Interviewer: The target is the coat protein from Leviviricetes: MSIPNPLVITVNSVAKNLPRINMDNYGSEYYFADTTESWRVKIRHSQESPGKDGVALDRHNVELTHVVYATGSAAAITTQVYTVLRDNPQFSTAVQLGYLQAALDTLVDATFAGYLFGWQS

The starting minibinder is: SEERAALAQEHMEIKLKAFKDFEKNPEEYDATAKAKSIESMEILLNGFGEYLSSEQYNLVLEMIEAIQ

Backbone model:
Amino acid sequence: MSIPNPLVITVNSVAKNLPRINMDNYGSEYYFADTTESWRVKIRHSQESPGKDGVALDRHNVELTHVVYATGSAAAITTQVYTVLRDNPQFSTAVQLGYLQAALDTLVDATFAGYLFGWQS
Amino acid sequence: SEERAALAQEHMEIKLKAFKDFEKNPEEYDATAKAKSIESMEILLNGFGEYLSSEQYNLVLEMIEAIQ
């Protein structure tokens, strides 16, 4: 089982193909850059210490980073989105996926995102 | 500029790391992954080549050949 290589992310209807640049037992990185910008997806896994209930949650971090490189008149611009899933491995994959979908579907709705960028709460 | 020179060195480091991943896991690179890795290395040569030493430039050419 493995994450696709290259990893494809789609930004404004444009596919960005990110070949892998690193991998170990706990994660991987996917990266592509041209002369003006770079895209990076970093994936990490870890297990948290058990809480009072004796359950150790699994932690899955997915981080997307976009850099627009500096020009003579403009500083570099870095934008980052990351998602941390803390899941209980005792629950089914379907239950865990349902929570992830609920959160992310809300965030990617254009109306809700507009409120978020406008600092609504 | 110094910013572009620093980017070139960062890109060189990334390509070396990626090549080590390819050497350890060549079976995980299908034709599309190889093509994209090569494209990435060619962009380094074409867009940042003036900031690479001749040794670095030649090493990128060798990595491209090895992936093909």
């Amino acid at each position: 089982m493995s994450i696709p290589n290259p990893l494809v992310i789609t930004v404004n209807s444009v596919a960005k193909n990110l070949p892998r640049i690193n991998m170990d037992n706990y994660g991987s990185e996917y990266y592509f850059a041209d002369t003006t910008e770079s895209w990076r997806v970093k994936i990490r896994h870890s297990q948290e210490s058990p809480g009072k209930d004796g359950v150790a949650l699994d932690r899955h971090n997915v981080e997307l980073t976009h850099v627009v490189y500096a020009t003579g008149s403009a500083a570099a611009i870095t934008t980052q989105v990351y998602t941390v899933l803390r899941d209980n491995p005792q629950f089914s994959t379907a239950v865990q996926l349902g929570y992830l979908q609920a959160a992310l579907d809300t965030l990617v709705d254009a109306t809700f995102a507009g409120y978020l960028f406008g600092w609504q709460s | 500029s110094e910013e572009r020179a620093a980017l070139a060195q960062e890109h060189m480091e990334i390509k070396l790391k990626a090549f080590k991943d390819f050497e350890k896991n060549p079976e995980e690179y299908d034709a599309t992954a190889k093509a994209k890795s090569i494209e990435s290395m060619e962009i380094l040569l074409n867009g940042f080549g003036e900031y690479l030493s001749s040794e670095q430039y030649n090493l990128v050419l060798e990595m491209i050949e090895a992936i093909q």

Designer: Nothing here is measured; the structures and all effects on binding are a model's predictions.

Interviewer: What does K36->I/I43->V do to the binder?

Designer: It is predicted to bind more weakly. On helix 2, K36 lies against target N17, P19 and F32, and I43 against target F32 and D34. Both shorter replacements lose F32, though I36 picks up target P6. Binder H11 also stops resting against target Y69. Uncovering the F32 ring may be the cost.

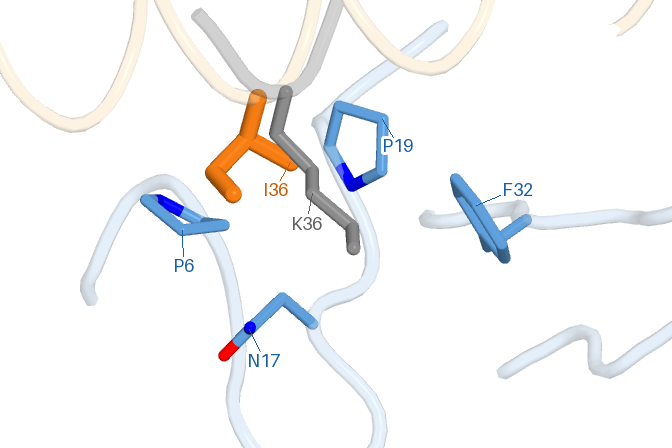
K36->I near target P6, N17, P19 and F32, with the old side chain gray, the new orange and the target blue. Dashes in these pictures mark polar contacts in a single prediction; some don't hold up in repeat predictions, and the text doesn't count them.

Interviewer: And I43->V/G47->L?

Designer: Predicted affinity falls sharply, and the model cannot place the binder reliably. G47 only grazes target T35, so leucine may not fit there, while valine offers target F32 less surface.

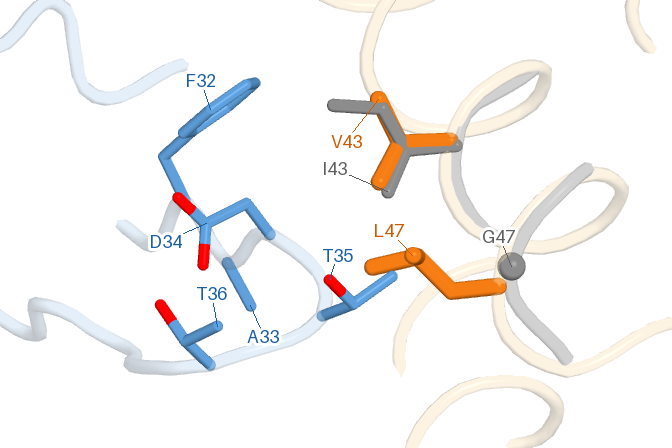
I43->V/G47->L overlaid on the template's pose, by target F32, D34 and T35.

Interviewer: How about E28->A/K36->E/E39->Q?

Designer: The predicted effect is strongly negative, leaving the binding mode uncertain. In the template, still the starting sequence, loop residue E28 forms a salt bridge with target R20, which alanine cannot make. K36 and E39 both touch target F32, so several contacts are at risk together.

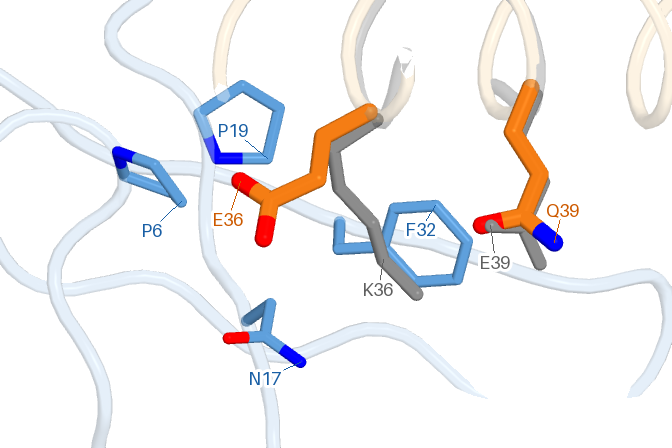
K36->E/E39->Q overlaid on the template's pose, near target P19 and F32.

Interviewer: What happens with E10->R/Y29->K?

Designer: That design ranks far lower, with no dependable placement. E10, on helix 1, brushes target R40, so arginine would bring like charges together. Loop residue Y29 hydrogen-bonds to the backbone of target R20, a bond lysine may not reproduce.

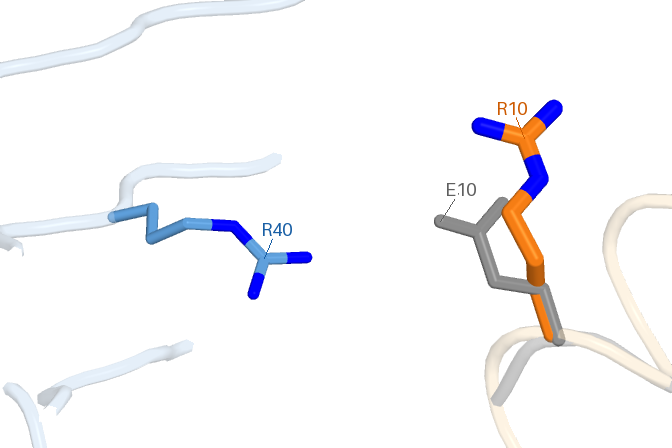
E10->R overlaid on the template's pose, beside target R40.

Interviewer: And R4->I/L7->F, early in helix 1?

Designer: The modelled interface deteriorates badly, and the pose becomes unreliable. R4 hydrogen-bonds to the backbone of target T35, which an isoleucine side chain cannot do. L7 rests on target Y69, where phenylalanine might be too bulky.

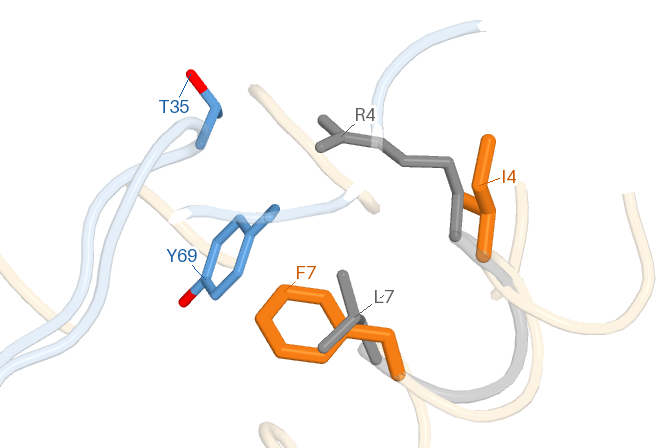
L7->F/R4->I near target T35 and Y69.

Interviewer: What about E10->I/K36->R/F48->P?

Designer: It is predicted to bind much more weakly, without a trustworthy pose. Proline removes the ring that meets target T35 and could distort helix 2. The swaps beside target R40 and F32 cannot be judged separately.

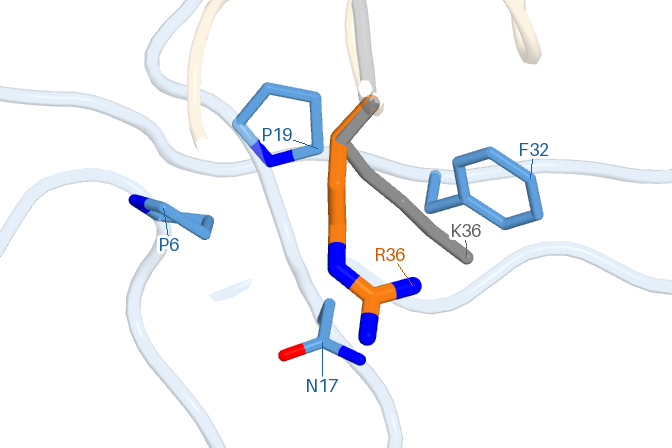
K36->R overlaid on the template's pose, near target N17, P19 and F32.

Interviewer: How does A18->L/E28->L fare?

Designer: Predicted affinity drops steeply. L18, on helix 1, keeps alanine's contact with target I21. L28 reaches target M23 but gives up the salt bridge to target R20 and a backbone hydrogen bond to target N5. Binder Y29 also loses its bond to R20, and binder K17 its salt bridge to target E29. A hydrophobic contact seems poor compensation for that polar network.

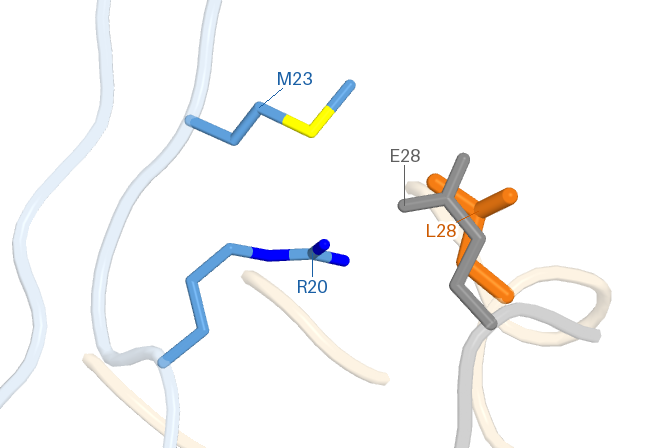
E28->L beside target R20 and M23.

Interviewer: And A18->L/K36->Y?

Designer: This one ranks higher and becomes the template. L18 again meets target I21, plausibly covering it better than alanine. Y36 trades target P19 and F32 for P6 while keeping N17, and aromatic rings often sit well against proline. Either swap could be responsible, and some contacts elsewhere disappear. Still, L18 is evidently acceptable, which casts suspicion on E28->L in the previous design.

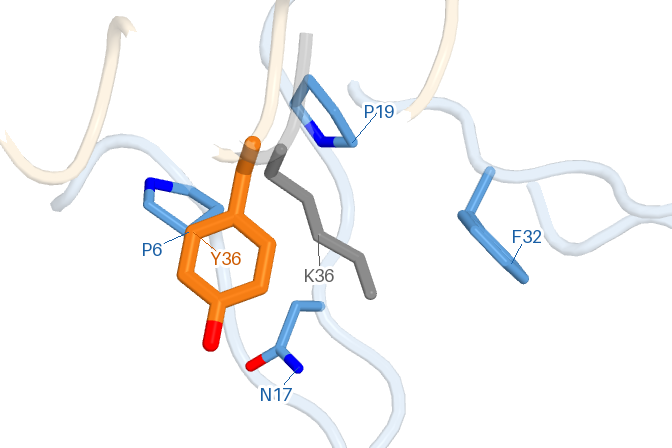
K36->Y among target P6, N17, P19 and F32.

Interviewer: What comes of I14->W/S37->F/I43->H?

Designer: The predicted effect is severely negative, and no convincing pose emerges. I14 sits against target I21 and Y31, while S37 skims target P19, so large rings may crowd both sites. Histidine also puts a polar group beside target F32.

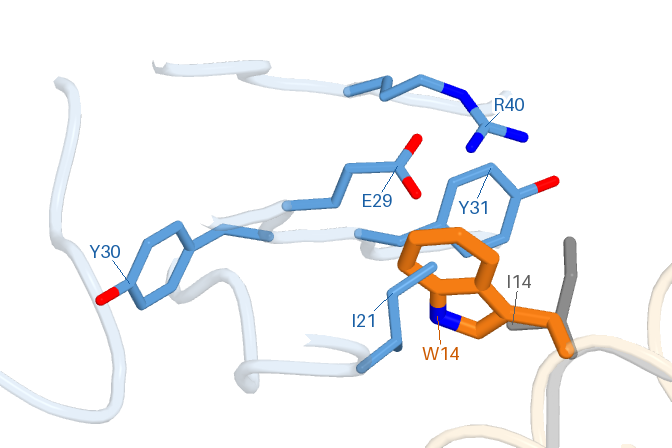
I14->W overlaid on the template's pose, near target I21 and Y31.

Interviewer: And E3->P/K15->I/K17->M?

Designer: The modelled interface improves, and all three carry forward. M17 exchanges the salt bridge to target E29 for contacts with target I21 and N22, suggesting that a flexible nonpolar chain suits this spot. P3 and I15 have no lasting target contact. Binder L18 gains target P19 and binder F48 gains target D34, although binder H11 loses contacts with target Y31 and Y69. No single swap can take the credit.

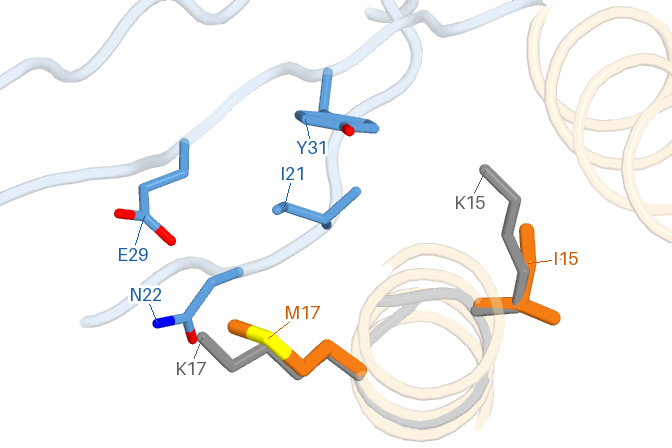
K17->M/K15->I near target I21, N22, E29 and Y31.

Interviewer: What does S37->L/I43->F/F48->Q do?

Designer: It ranks much lower, and its placement is doubtful. I43 and F48 together cover target F32, D34 and T35. Enlarging one and making the other polar may spoil that fit, and leucine adds bulk near target P19.

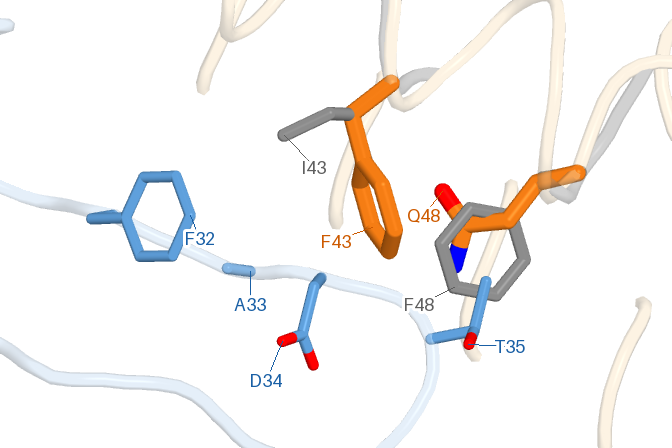
I43->F/F48->Q overlaid on the template's pose, along target F32, D34 and T35.

Interviewer: How about D30->M/S37->D/S40->E?

Designer: Predicted affinity plunges, with no settled pose. Loop residue D30 lightly touches target N5. The serines lie near target P19, with S40 also near Y31 and F32, and charges may be costly to bury against that largely nonpolar surface.

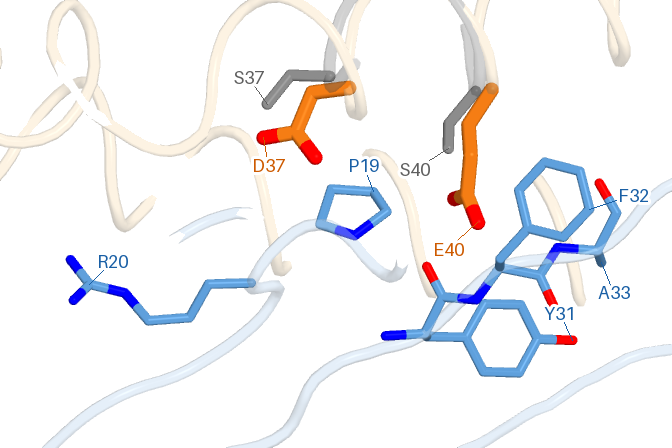
S40->E/S37->D overlaid on the template's pose, near target P19, Y31 and F32.

Interviewer: And H11->F/E28->D?

Designer: It is predicted to bind more tightly, making it the new template. H11 touches target A33, and F11 adds target Y31, a natural partner for a nonpolar ring. The shorter D28 keeps the salt bridge to target R20 and also nestles against it. Binder D21 gains target N22. Both swaps may contribute.

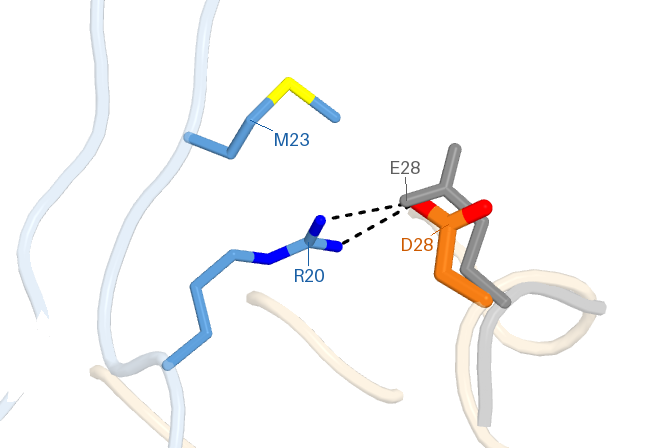
E28->D beside target R20 and M23.

Interviewer: What about L18->K/D21->Y?

Designer: The modelled interface deteriorates greatly, and the binder's position is unclear. Lysine brings charge to where L18 covers target P19 and I21, while tyrosine cannot replace D21's salt bridge to target R20. Either could explain it.

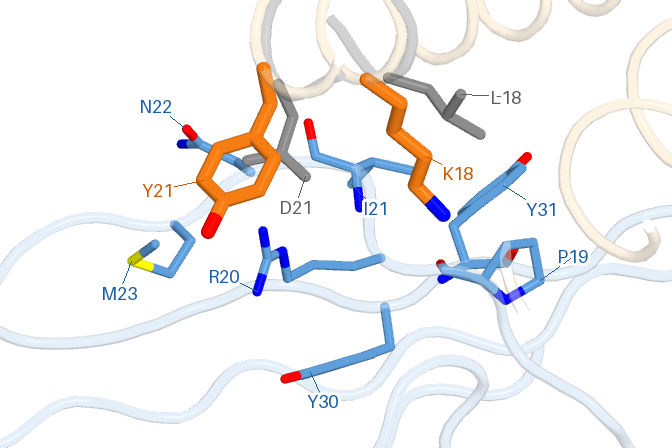
D21->Y/L18->K overlaid on the template's pose, near target P19, R20 and I21.

Interviewer: And F11->L/S40->R?

Designer: The predicted effect is heavily negative. L11 keeps target Y31 but loses A33. R40 of the binder makes more contact than serine, meeting target P19 and F32 and hydrogen-bonding to the backbone of A33. Yet binder I43 loses target F32, and binder F48 loses target D34. Arginine may gain its contacts by displacing its neighbours.

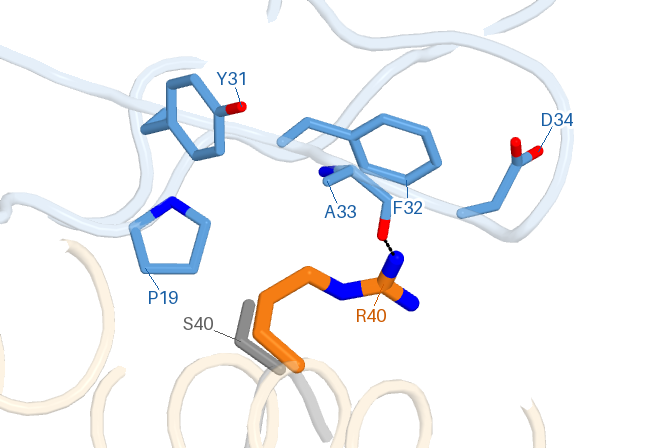
S40->R among target P19, F32, A33 and D34.

Interviewer: What does L7->A/L18->M change?

Designer: Predicted affinity is about the same, so the template stays. A7 still touches target Y69. M18 still covers target P19 and I21, though L18's backbone hydrogen bond to I21 is gone. Binder P3 gains target A70, and binder D21 gains I21. Both swapped positions seem to allow some nonpolar variation.

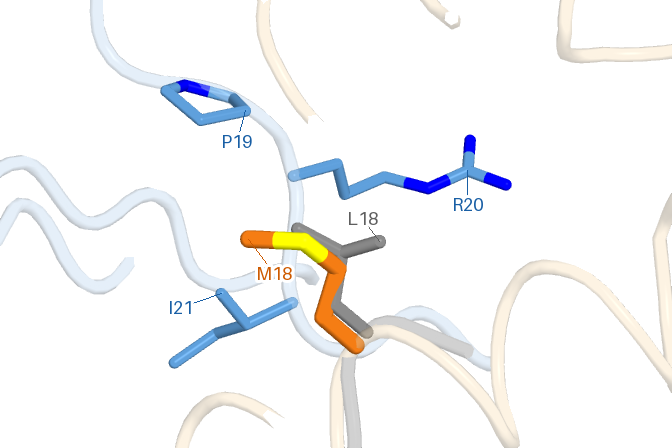
L18->M beside target P19, R20 and I21.

Interviewer: Which design is best overall?

Designer: The one carrying E3->P/H11->F/K15->I/K17->M/A18->L/E28->D/K36->Y. It ranks far higher than the start, and its interface is confidently predicted.

Its sequence is: SEPRAALAQEFMEIILMLFKDFEKNPEDYDATAKAYSIESMEILLNGFGEYLSSEQYNLVLEMIEAIQ

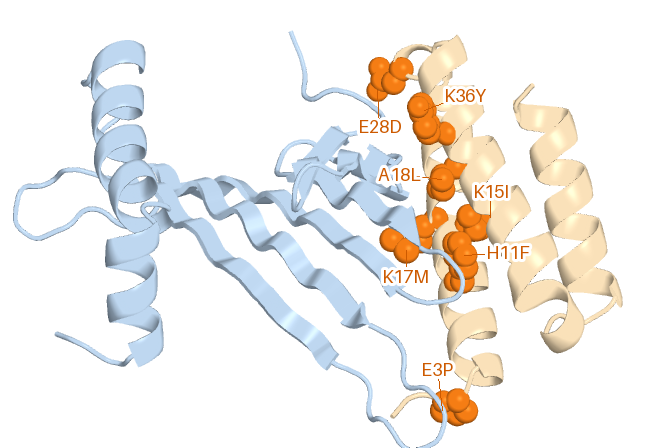
The final complex, with the target pale blue, the binder pale orange and the changed side chains as orange spheres.

Interviewer: So what does this target want from a binder?

Designer: The predictions favor nonpolar side chains at binder positions 11, 14, 17 and 18, covering target P19, I21, Y31 and A33, with phenylalanine at 11 and leucine or methionine at 18. They favor acids at 21 and 28 for target R20. On helix 2, the best design sets Y36 against target P6 and N17, and keeps I43 and F48 along target F32, D34 and T35. It also retains R4's hydrogen bond to the T35 backbone.

Designs rank lower when they remove an acid facing target R20, replace I43 or F48, or add bulk or charge at binder positions 37 and 40. Those swaps all come in combinations, so each warning is an inference.